Redesigning a minibinder against a bacterial polyketide cyclase

Target, polyketide cyclase from Bacteria: MLNDYHFITHWRVRGKVDEIIDILADAEDLPRWWPSVYIEVKKRGDIVELYTKGWLPYTLRWSFRVIETKPDGFIIEAFGDFVGRGEWTLTQSGDDVDITYDWRIRAEKPLLKLFSPILKPIFAANHRWAMARGEESLKIELARRHGEPHSEPPKATFR
Starting binder, a minibinder of 89 residues: SKEERKMRLLERLFRFAEELVEEIMEAEARLAELEDDDDEEEKERLQERISALKEGTKKVIRYIASGAISEEEAERIREETMRRVLELQ

This is the structural model for those sequences.
Amino acid sequence: MLNDYHFITHWRVRGKVDEIIDILADAEDLPRWWPSVYIEVKKRGDIVELYTKGWLPYTLRWSFRVIETKPDGFIIEAFGDFVGRGEWTLTQSGDDVDITYDWRIRAEKPLLKLFSPILKPIFAANHRWAMARGEESLKIELARRHGEPHSEPPKATFR
Amino acid sequence: SKEERKMRLLERLFRFAEELVEEIMEAEARLAELEDDDDEEEKERLQERISALKEGTKKVIRYIASGAISEEEAERIREETMRRVLELQ
């Protein structure tokens, strides 16, 4: 369908698989370490409710639950403004971890749903921006946890 | 700064597009409620309104996608879109 998206993102960071999974899985901590995208997060039972932004000035209200957990990753199922699945896969390579996020969703936010044919390249760029901020933010968080010099994470584009 | 002004303009354009989309959804919901035979004139008016709203939204989105936004052109697009849509209320 025209409002279907499939993004595969690759990150590479210095760290250990188990610590990075702990960071990614701690959803309620996302606004602290990844504030450029995750504005508000509330957990209600096994459902995580999200208010998120990218570079572009529209917002997304969606939720997810974890449907599978593995030593090297986990899978979420998404509802709301995004409907689909995301899979985090982590592979240890020496002192570094290769991280893959496989995001397969249908955009249900009305603007995106109705105008995906025109907007697809812009939405893709917006997603890539958000994921690039995530890699940058994760590196900062890992430096903080390792007692290394670090900056503040990048902030959201809008007030 | 110049970047901040451009981001505020982009924000206004997206907000306007979202308002038009809300109007589309409301008009489509009303159209879905109408019976085929009893409301033909009302169906035609709603269909024309939906078409105008969709065309205006496409124009705003294509303008955003152009990457070359300005206050003057954004206001002209908004004014032209609203004039057309109001004629069809």
Structures and outcomes alike are computed, not measured: every effect on binding reported here comes from a computational score of the interface, not from an experiment.

The first mutant carried L10P, with the starting binder as its parent. L10 sits near the beginning of the binder's first helix, where its side chain packed against the target's P57. The mutant ranked about level with the parent, so the parent was kept. P10 made only slight contact with P57, and the binder shifted its position on the target. Binder residues K54 and I64 picked up contacts with F115 and P57, while M7, E11 and F14 each lost one. Those exchanges may have offset each other, though the contacts alone do not prove it.

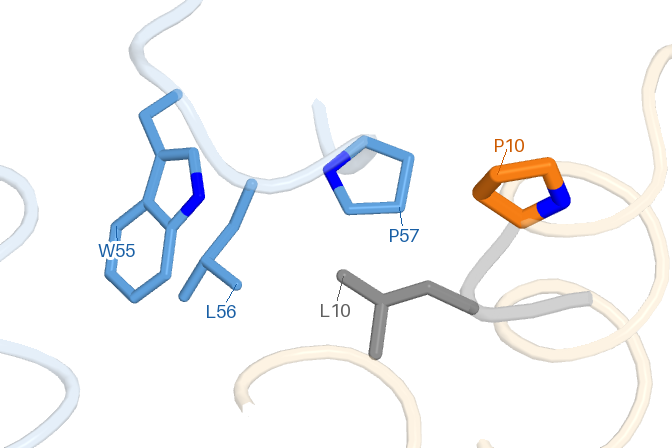
Close-up of L10P, with the old side chain in gray, the new one in orange and the target's W55, L56 and P57 in blue. Each close-up shows one of several predicted models, with close polar atoms joined by dashes; a bond that most other predictions lack is treated as absent in the text.

The next change was V21I, in the middle of the same helix. V21 lay against the target's P110, L111 and F115. The mutant was predicted to bind far more weakly, and the parent stayed in place. The model could not settle on a reliable arrangement for the complex, so there are no new contacts to read. Isoleucine is slightly larger than valine, and the likely problem is that this spot has no room for the extra bulk.

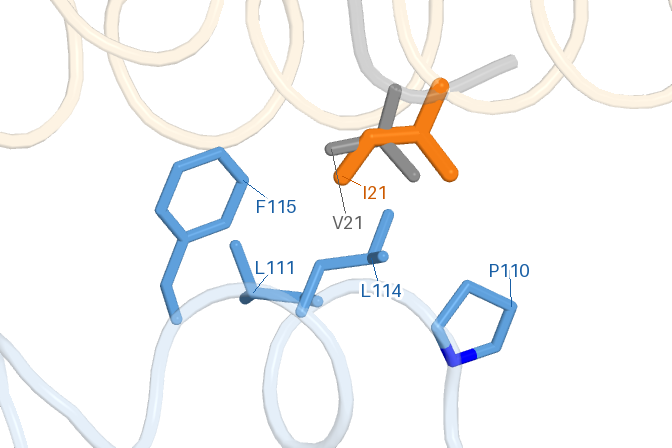
Close-up of V21I beside the target's P110, L111, L114 and F115.

L10I returned to the position that packed on P57, this time keeping a greasy side chain of the same size but a different shape. This mutant scored below the parent and was not carried forward. I10 packed on the target's F158 instead of P57, and farther along the interface the binder's V21 and I61 lost contacts with F115, I61 also losing I118. Leucine's shape probably suits the P57 contact better than isoleucine's, which branches closer to the backbone.

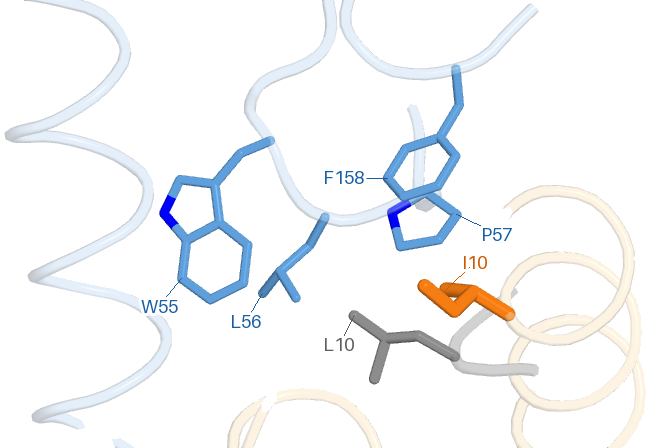
Close-up of L10I with the target's W55, L56, P57 and F158.

A triple mutant then combined L10I + E18L + I61V. In the parent, L10 packed on the target's P57, E18 formed a salt bridge with K109, and I61, on the binder's second helix, packed on F115, I118 and L119. The combination was a far poorer predicted binder, and the parent remained. No dependable pose came out of the modelling. Losing the negative charge opposite K109 may have contributed, but the three changes were made together and the blame cannot be divided.

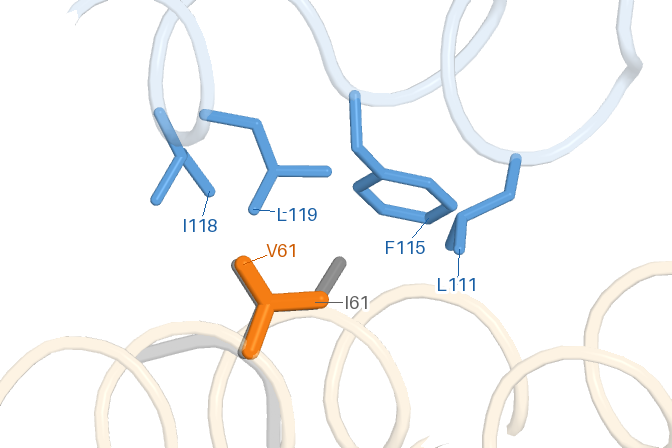
Close-up of I61V, laid onto the earlier design's pose, with the target's L111, F115, I118 and L119.

M7K + E55K + T57V came next. M7, near the start of helix one, packed on the target's W55 and F158; E55 had no steady contact with the target; T57, on helix two, packed on F115. The mutant ranked level with the parent, which was retained. K7 kept F158 but gave up W55, V57 still packed on F115, and the binder's R62 let go of I118. Lysine's long carbon chain can still lie against an aromatic ring, which may be why the swap at position 7 was tolerated.

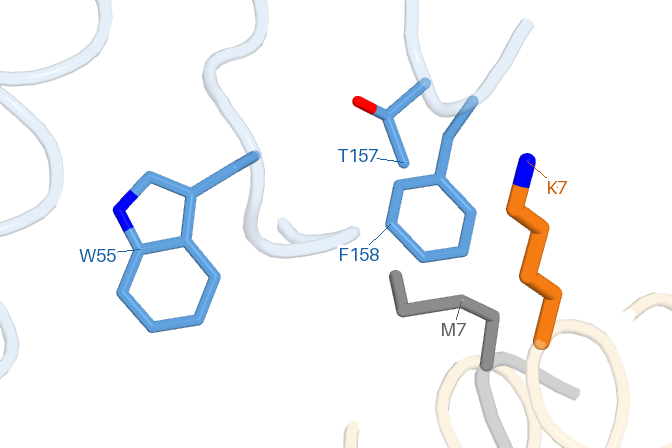
Close-up of M7K with the target's W55, T157 and F158.

F14L changed an aromatic residue in helix one that packed on the target's L56, P57, Y58 and L111. This mutant was expected to bind far less tightly, and the parent was unchanged. The model lost confidence in how the two proteins meet. Leucine is greasy too, but it is smaller and has no ring, so it probably fills this part of the interface less well.

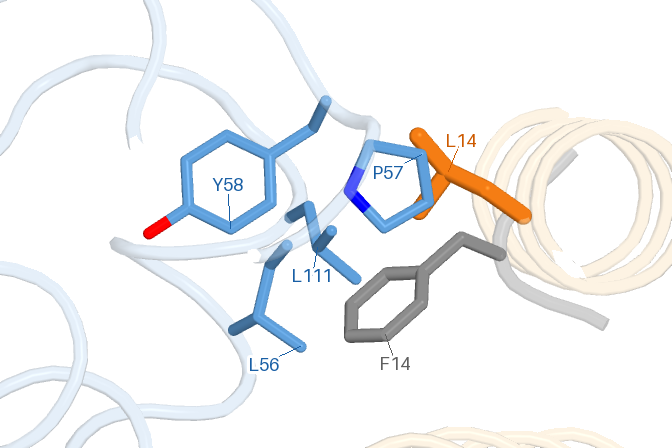
Close-up of F14L with the target's L56, P57, Y58 and L111.

Another triple mutant held E18A + K58E + A65G. E18 was the partner of the target's K109; K58, on helix two, packed on F115 and I118; A65, farther along that helix, only grazed I122. It ranked far worse than the parent and was set aside, again without a trustworthy pose. E18A removes the charge that faced K109, a plausible source of harm, but the effects of the other two changes cannot be separated from it.

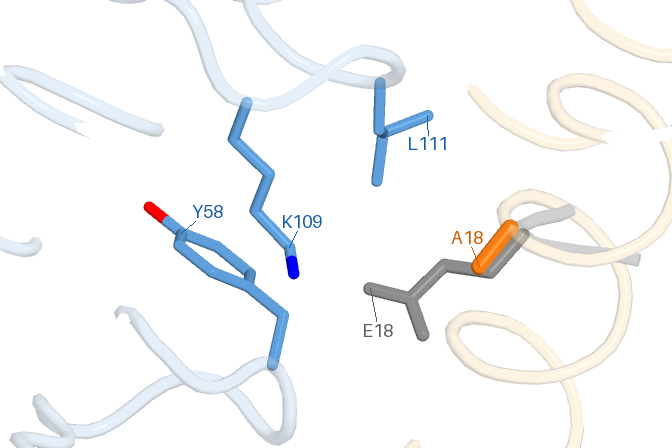
Close-up of E18A, laid onto the earlier design's pose, with the target's Y58, K109 and L111.

I24M altered a helix-one residue that packed on the target's F115. The mutant scored far below the parent, which carried on. Its placement on the target could not be modelled with confidence. Methionine is longer and more flexible than isoleucine, and a compact side chain is probably what this position needs.

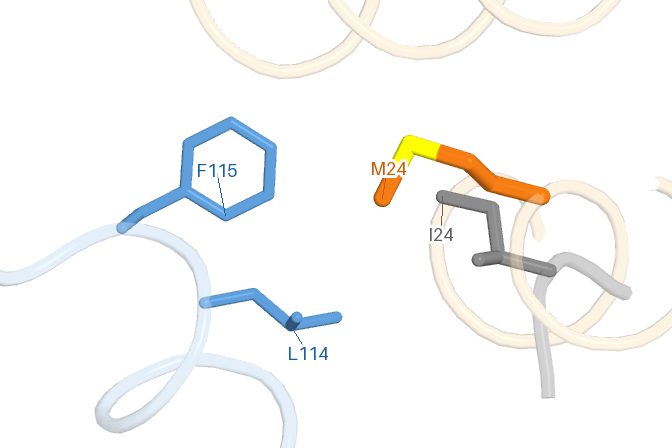
Close-up of I24M with the target's L114 and F115.

M7K + V21I + A65K brought together two changes already seen and a new one. M7 touched the target's W55 and F158, V21 touched P110, L111 and F115, and A65 had only slight contact with I122. The combination was predicted to hurt binding badly, and the parent stayed. The pose was once more unreliable. V21I had the same effect on its own, so crowding at position 21 is a likely contributor, although A65K was never tested by itself.

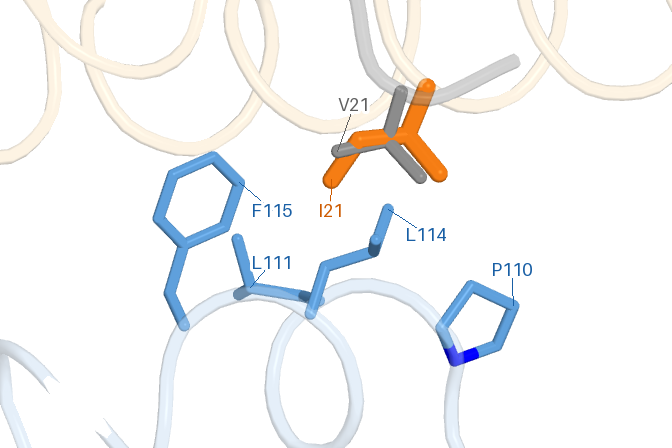
Close-up of V21I, from the mutant that also carried M7K and A65K, with the target's P110, L111, L114 and F115.

R62V shortened a helix-two side chain that packed on the target's I118. This mutant was a poorer predicted binder, and the parent was kept. V62 had only faint contact with L119. L10 gained F158, but E11 lost P57, and both V21 and K58 lost F115. Valine is much shorter than arginine, so it probably could not reach far enough to replace the lost packing.

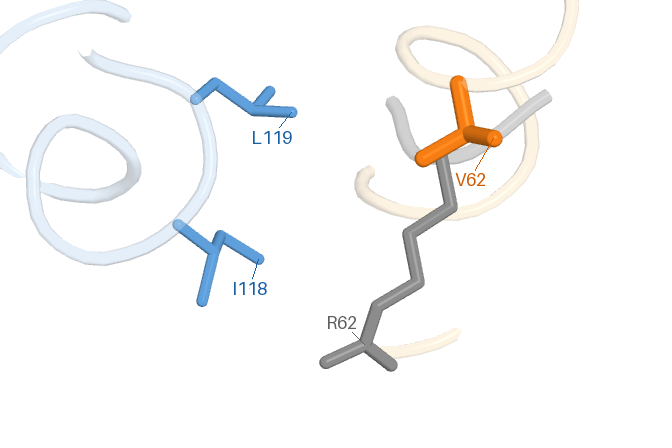
Close-up of R62V with the target's I118 and L119.

V21A took position 21 the other way in size, again starting from a valine that packed on the target's P110, L111 and F115. The mutant was predicted to bind more tightly, and it became the new parent. A21 kept P110 and L111 but gave up F115. Around it, A17 gained L111 and E18 gained packing on K109 and L111, while F14 lost L111 and R62 lost I118. The smaller side chain probably lets the helix sit better here, which agrees with the poor showing of the larger isoleucine.

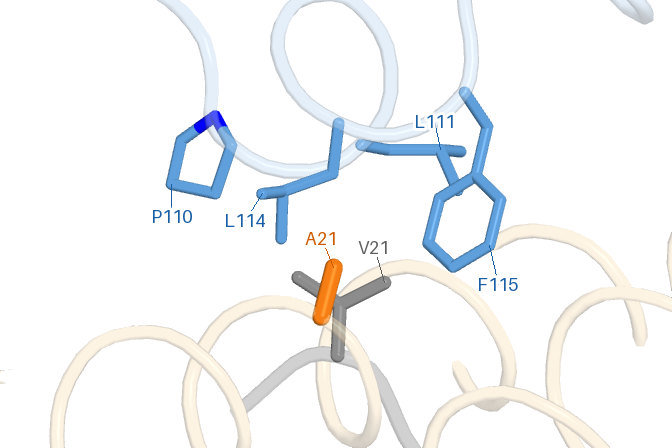
Close-up of V21A with the target's P110, L111, L114 and F115.

On this parent, I61L changed the helix-two residue that now packed on the target's L111, F115, I118 and L119. It ranked better still and replaced the parent. L61 touched the same four residues. Elsewhere, M7 gained P57, F14 lost it, and E18 exchanged its salt bridge with K109 for a hydrogen bond to Y58 and packing on P110. Since the two side chains are equal in size and share their contacts, the gain probably comes from a difference in fit that the contacts do not show.

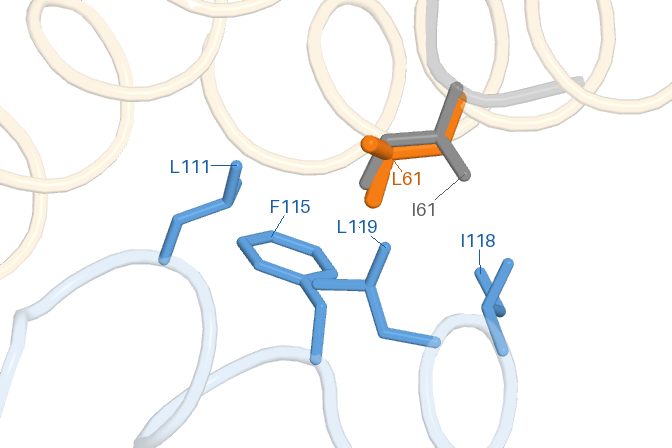
Close-up of I61L with the target's L111, F115, I118 and L119.

M7W + E28M + K58I followed. M7 packed on the target's P57 and F158, E28 had marginal contact with L114, and K58 packed on F115 and I118. The mutant was predicted to bind about as well as the parent, which was retained. W7 spread over W55, L56, P57 and F158, while M28 and I58 touched just what their predecessors had. The broader contact at position 7 brought no net benefit, and the contacts do not say why.

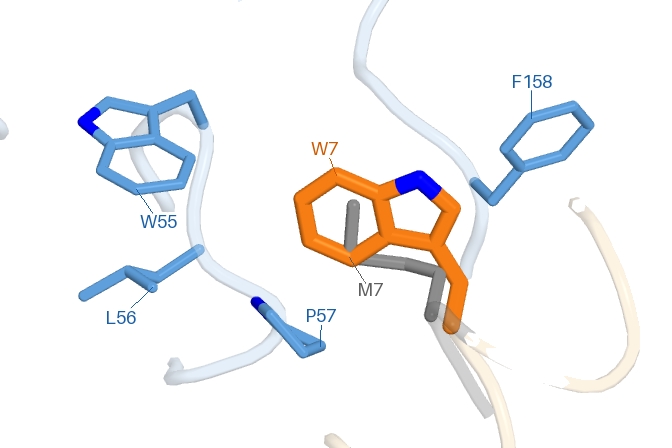
Close-up of M7W with the target's W55, L56, P57 and F158.

F14W + E22W + I64L put two large aromatic residues into helix one. F14 packed on the target's L56 and Y58, E22 packed on P110, and I64 had no steady contact. The mutant was expected to bind far more weakly and was not adopted. W14 actually touched more of the target, adding P57, L111 and L119, but W22 hardly met P110. M7 and L10 lost P57, and E18 went back from its hydrogen bond with Y58 to a salt bridge with K109. The added bulk may have pushed neighbors out of place, though the changes were not tested apart.

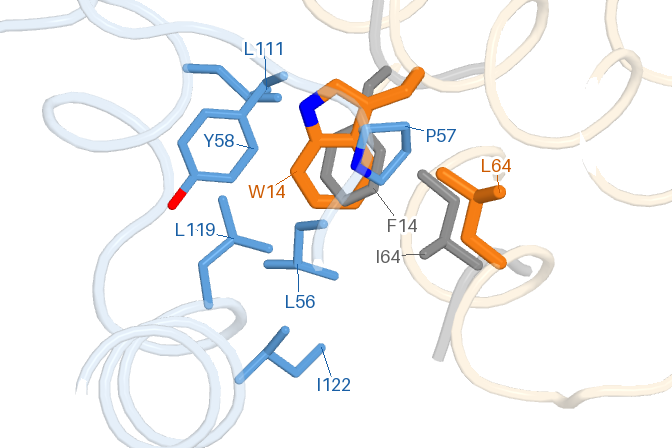
Close-up of F14W and I64L with the target's L56, P57, Y58, L111, L119 and I122.

F14Q placed a polar side chain where phenylalanine packed on the target's L56 and Y58. It scored far below the parent, which stayed, and no convincing pose emerged. Glutamine is polar and lacks a ring, so it is probably a poor match for this largely greasy surface.

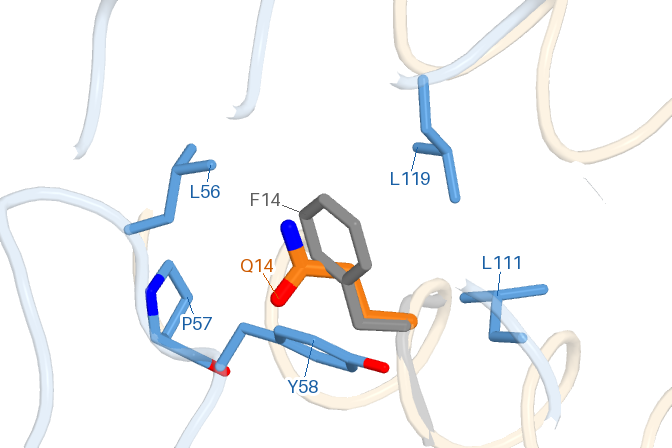
Close-up of F14Q, laid onto the earlier design's pose, with the target's L56, P57, Y58, L111 and L119.

E3F + E11A + M25L made three changes along helix one. E3 had no steady contact, E11 packed on the target's P57 and F158, and M25 packed on P110 and L114. The mutant was a better predicted binder and became the parent. F3 came just within reach of W55 and T157, while A11 and L25 kept the contacts of the residues they replaced. Trading a charge for a greasy ring near W55 may have helped, but this result does not separate the three.

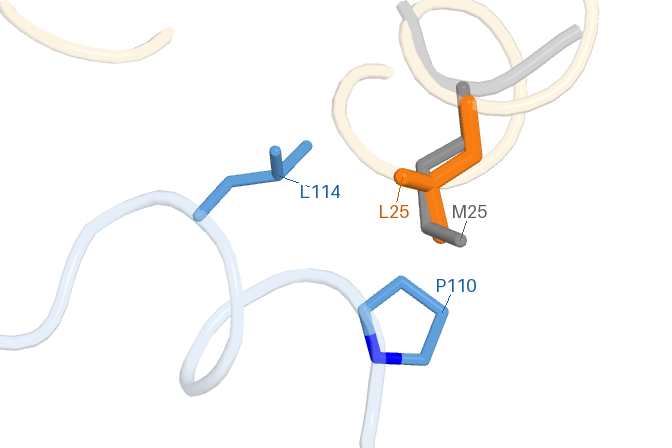
Close-up of M25L with the target's P110 and L114.

A11E put the glutamate back at position 11, where the alanine packed on the target's P57 and F158. The mutant ranked level with the parent, and the alanine was kept. E11 packed on the same two residues. The earlier gain therefore probably owed little to E11A and more to E3F, M25L or the two together.

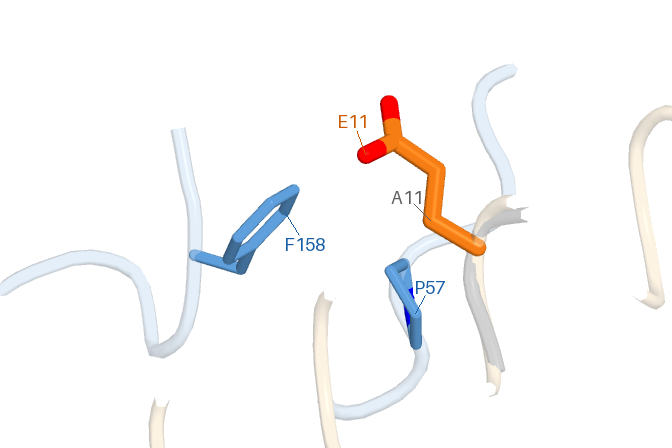
Close-up of A11E with the target's P57 and F158.

E18D shortened the acidic side chain that hydrogen-bonded to the target's Y58 and to the backbone of L111, and packed on K109, P110 and L111. This mutant was predicted to bind more weakly, and the parent stood. D18 kept both hydrogen bonds and formed a salt bridge with K109, but it no longer packed on P110 or L111. Aspartate is one carbon shorter, which probably explains the lost packing.

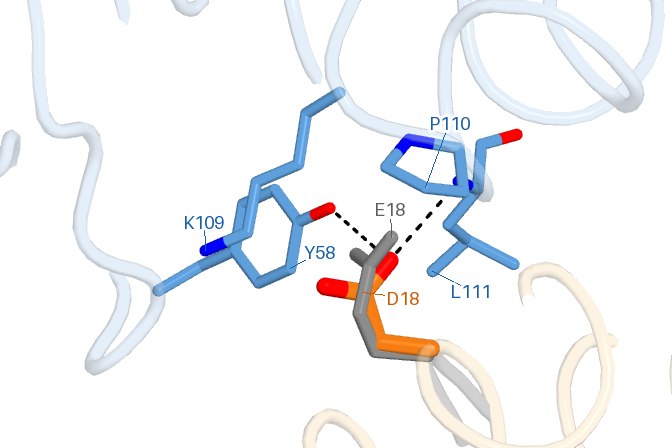
Close-up of E18D with the target's Y58, K109, P110 and L111.

The best design overall is therefore the parent that carries V21A, I61L, E3F, E11A and M25L, and it is predicted to bind far more tightly than the starting binder.
Final design: SKFERKMRLLARLFRFAEELAEEILEAEARLAELEDDDDEEEKERLQERISALKEGTKKVLRYIASGAISEEEAERIREETMRRVLELQ

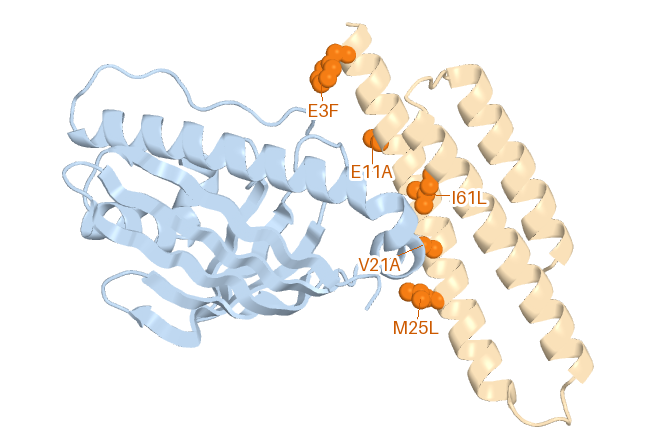
The whole final complex, with the target in pale blue, the binder in pale orange and the side chains that differ from the start as orange spheres.

What the predictions favor for this target is a mostly greasy helical face with one well-placed acid. Position 14 carries much of it: phenylalanine against L56 and Y58 was favored over leucine and glutamine, and tryptophan fared badly in company with other changes. Position 21, against P110 and L111, wants a small side chain, with alanine above valine and isoleucine well below. Position 24 favors isoleucine over methionine beside F115. Position 61 favors leucine over isoleucine across L111, F115, I118 and L119. At position 10, leucine on P57 did better than isoleucine, while proline came out even in the starting binder.

Position 18 should stay glutamate, long enough to pack on P110 and L111 while bonding to Y58; aspartate lost ground, and alanine and leucine appeared only in groups that did poorly. Phenylalanine at 3 and leucine at 25 look promising, but only as a pair whose shares are unknown. Positions 7 and 11 seem forgiving, though position 7 was only ever changed alongside others. The main things to avoid are extra bulk at 21, loss of the ring at 14, and the assumption that more contact always means better predicted binding.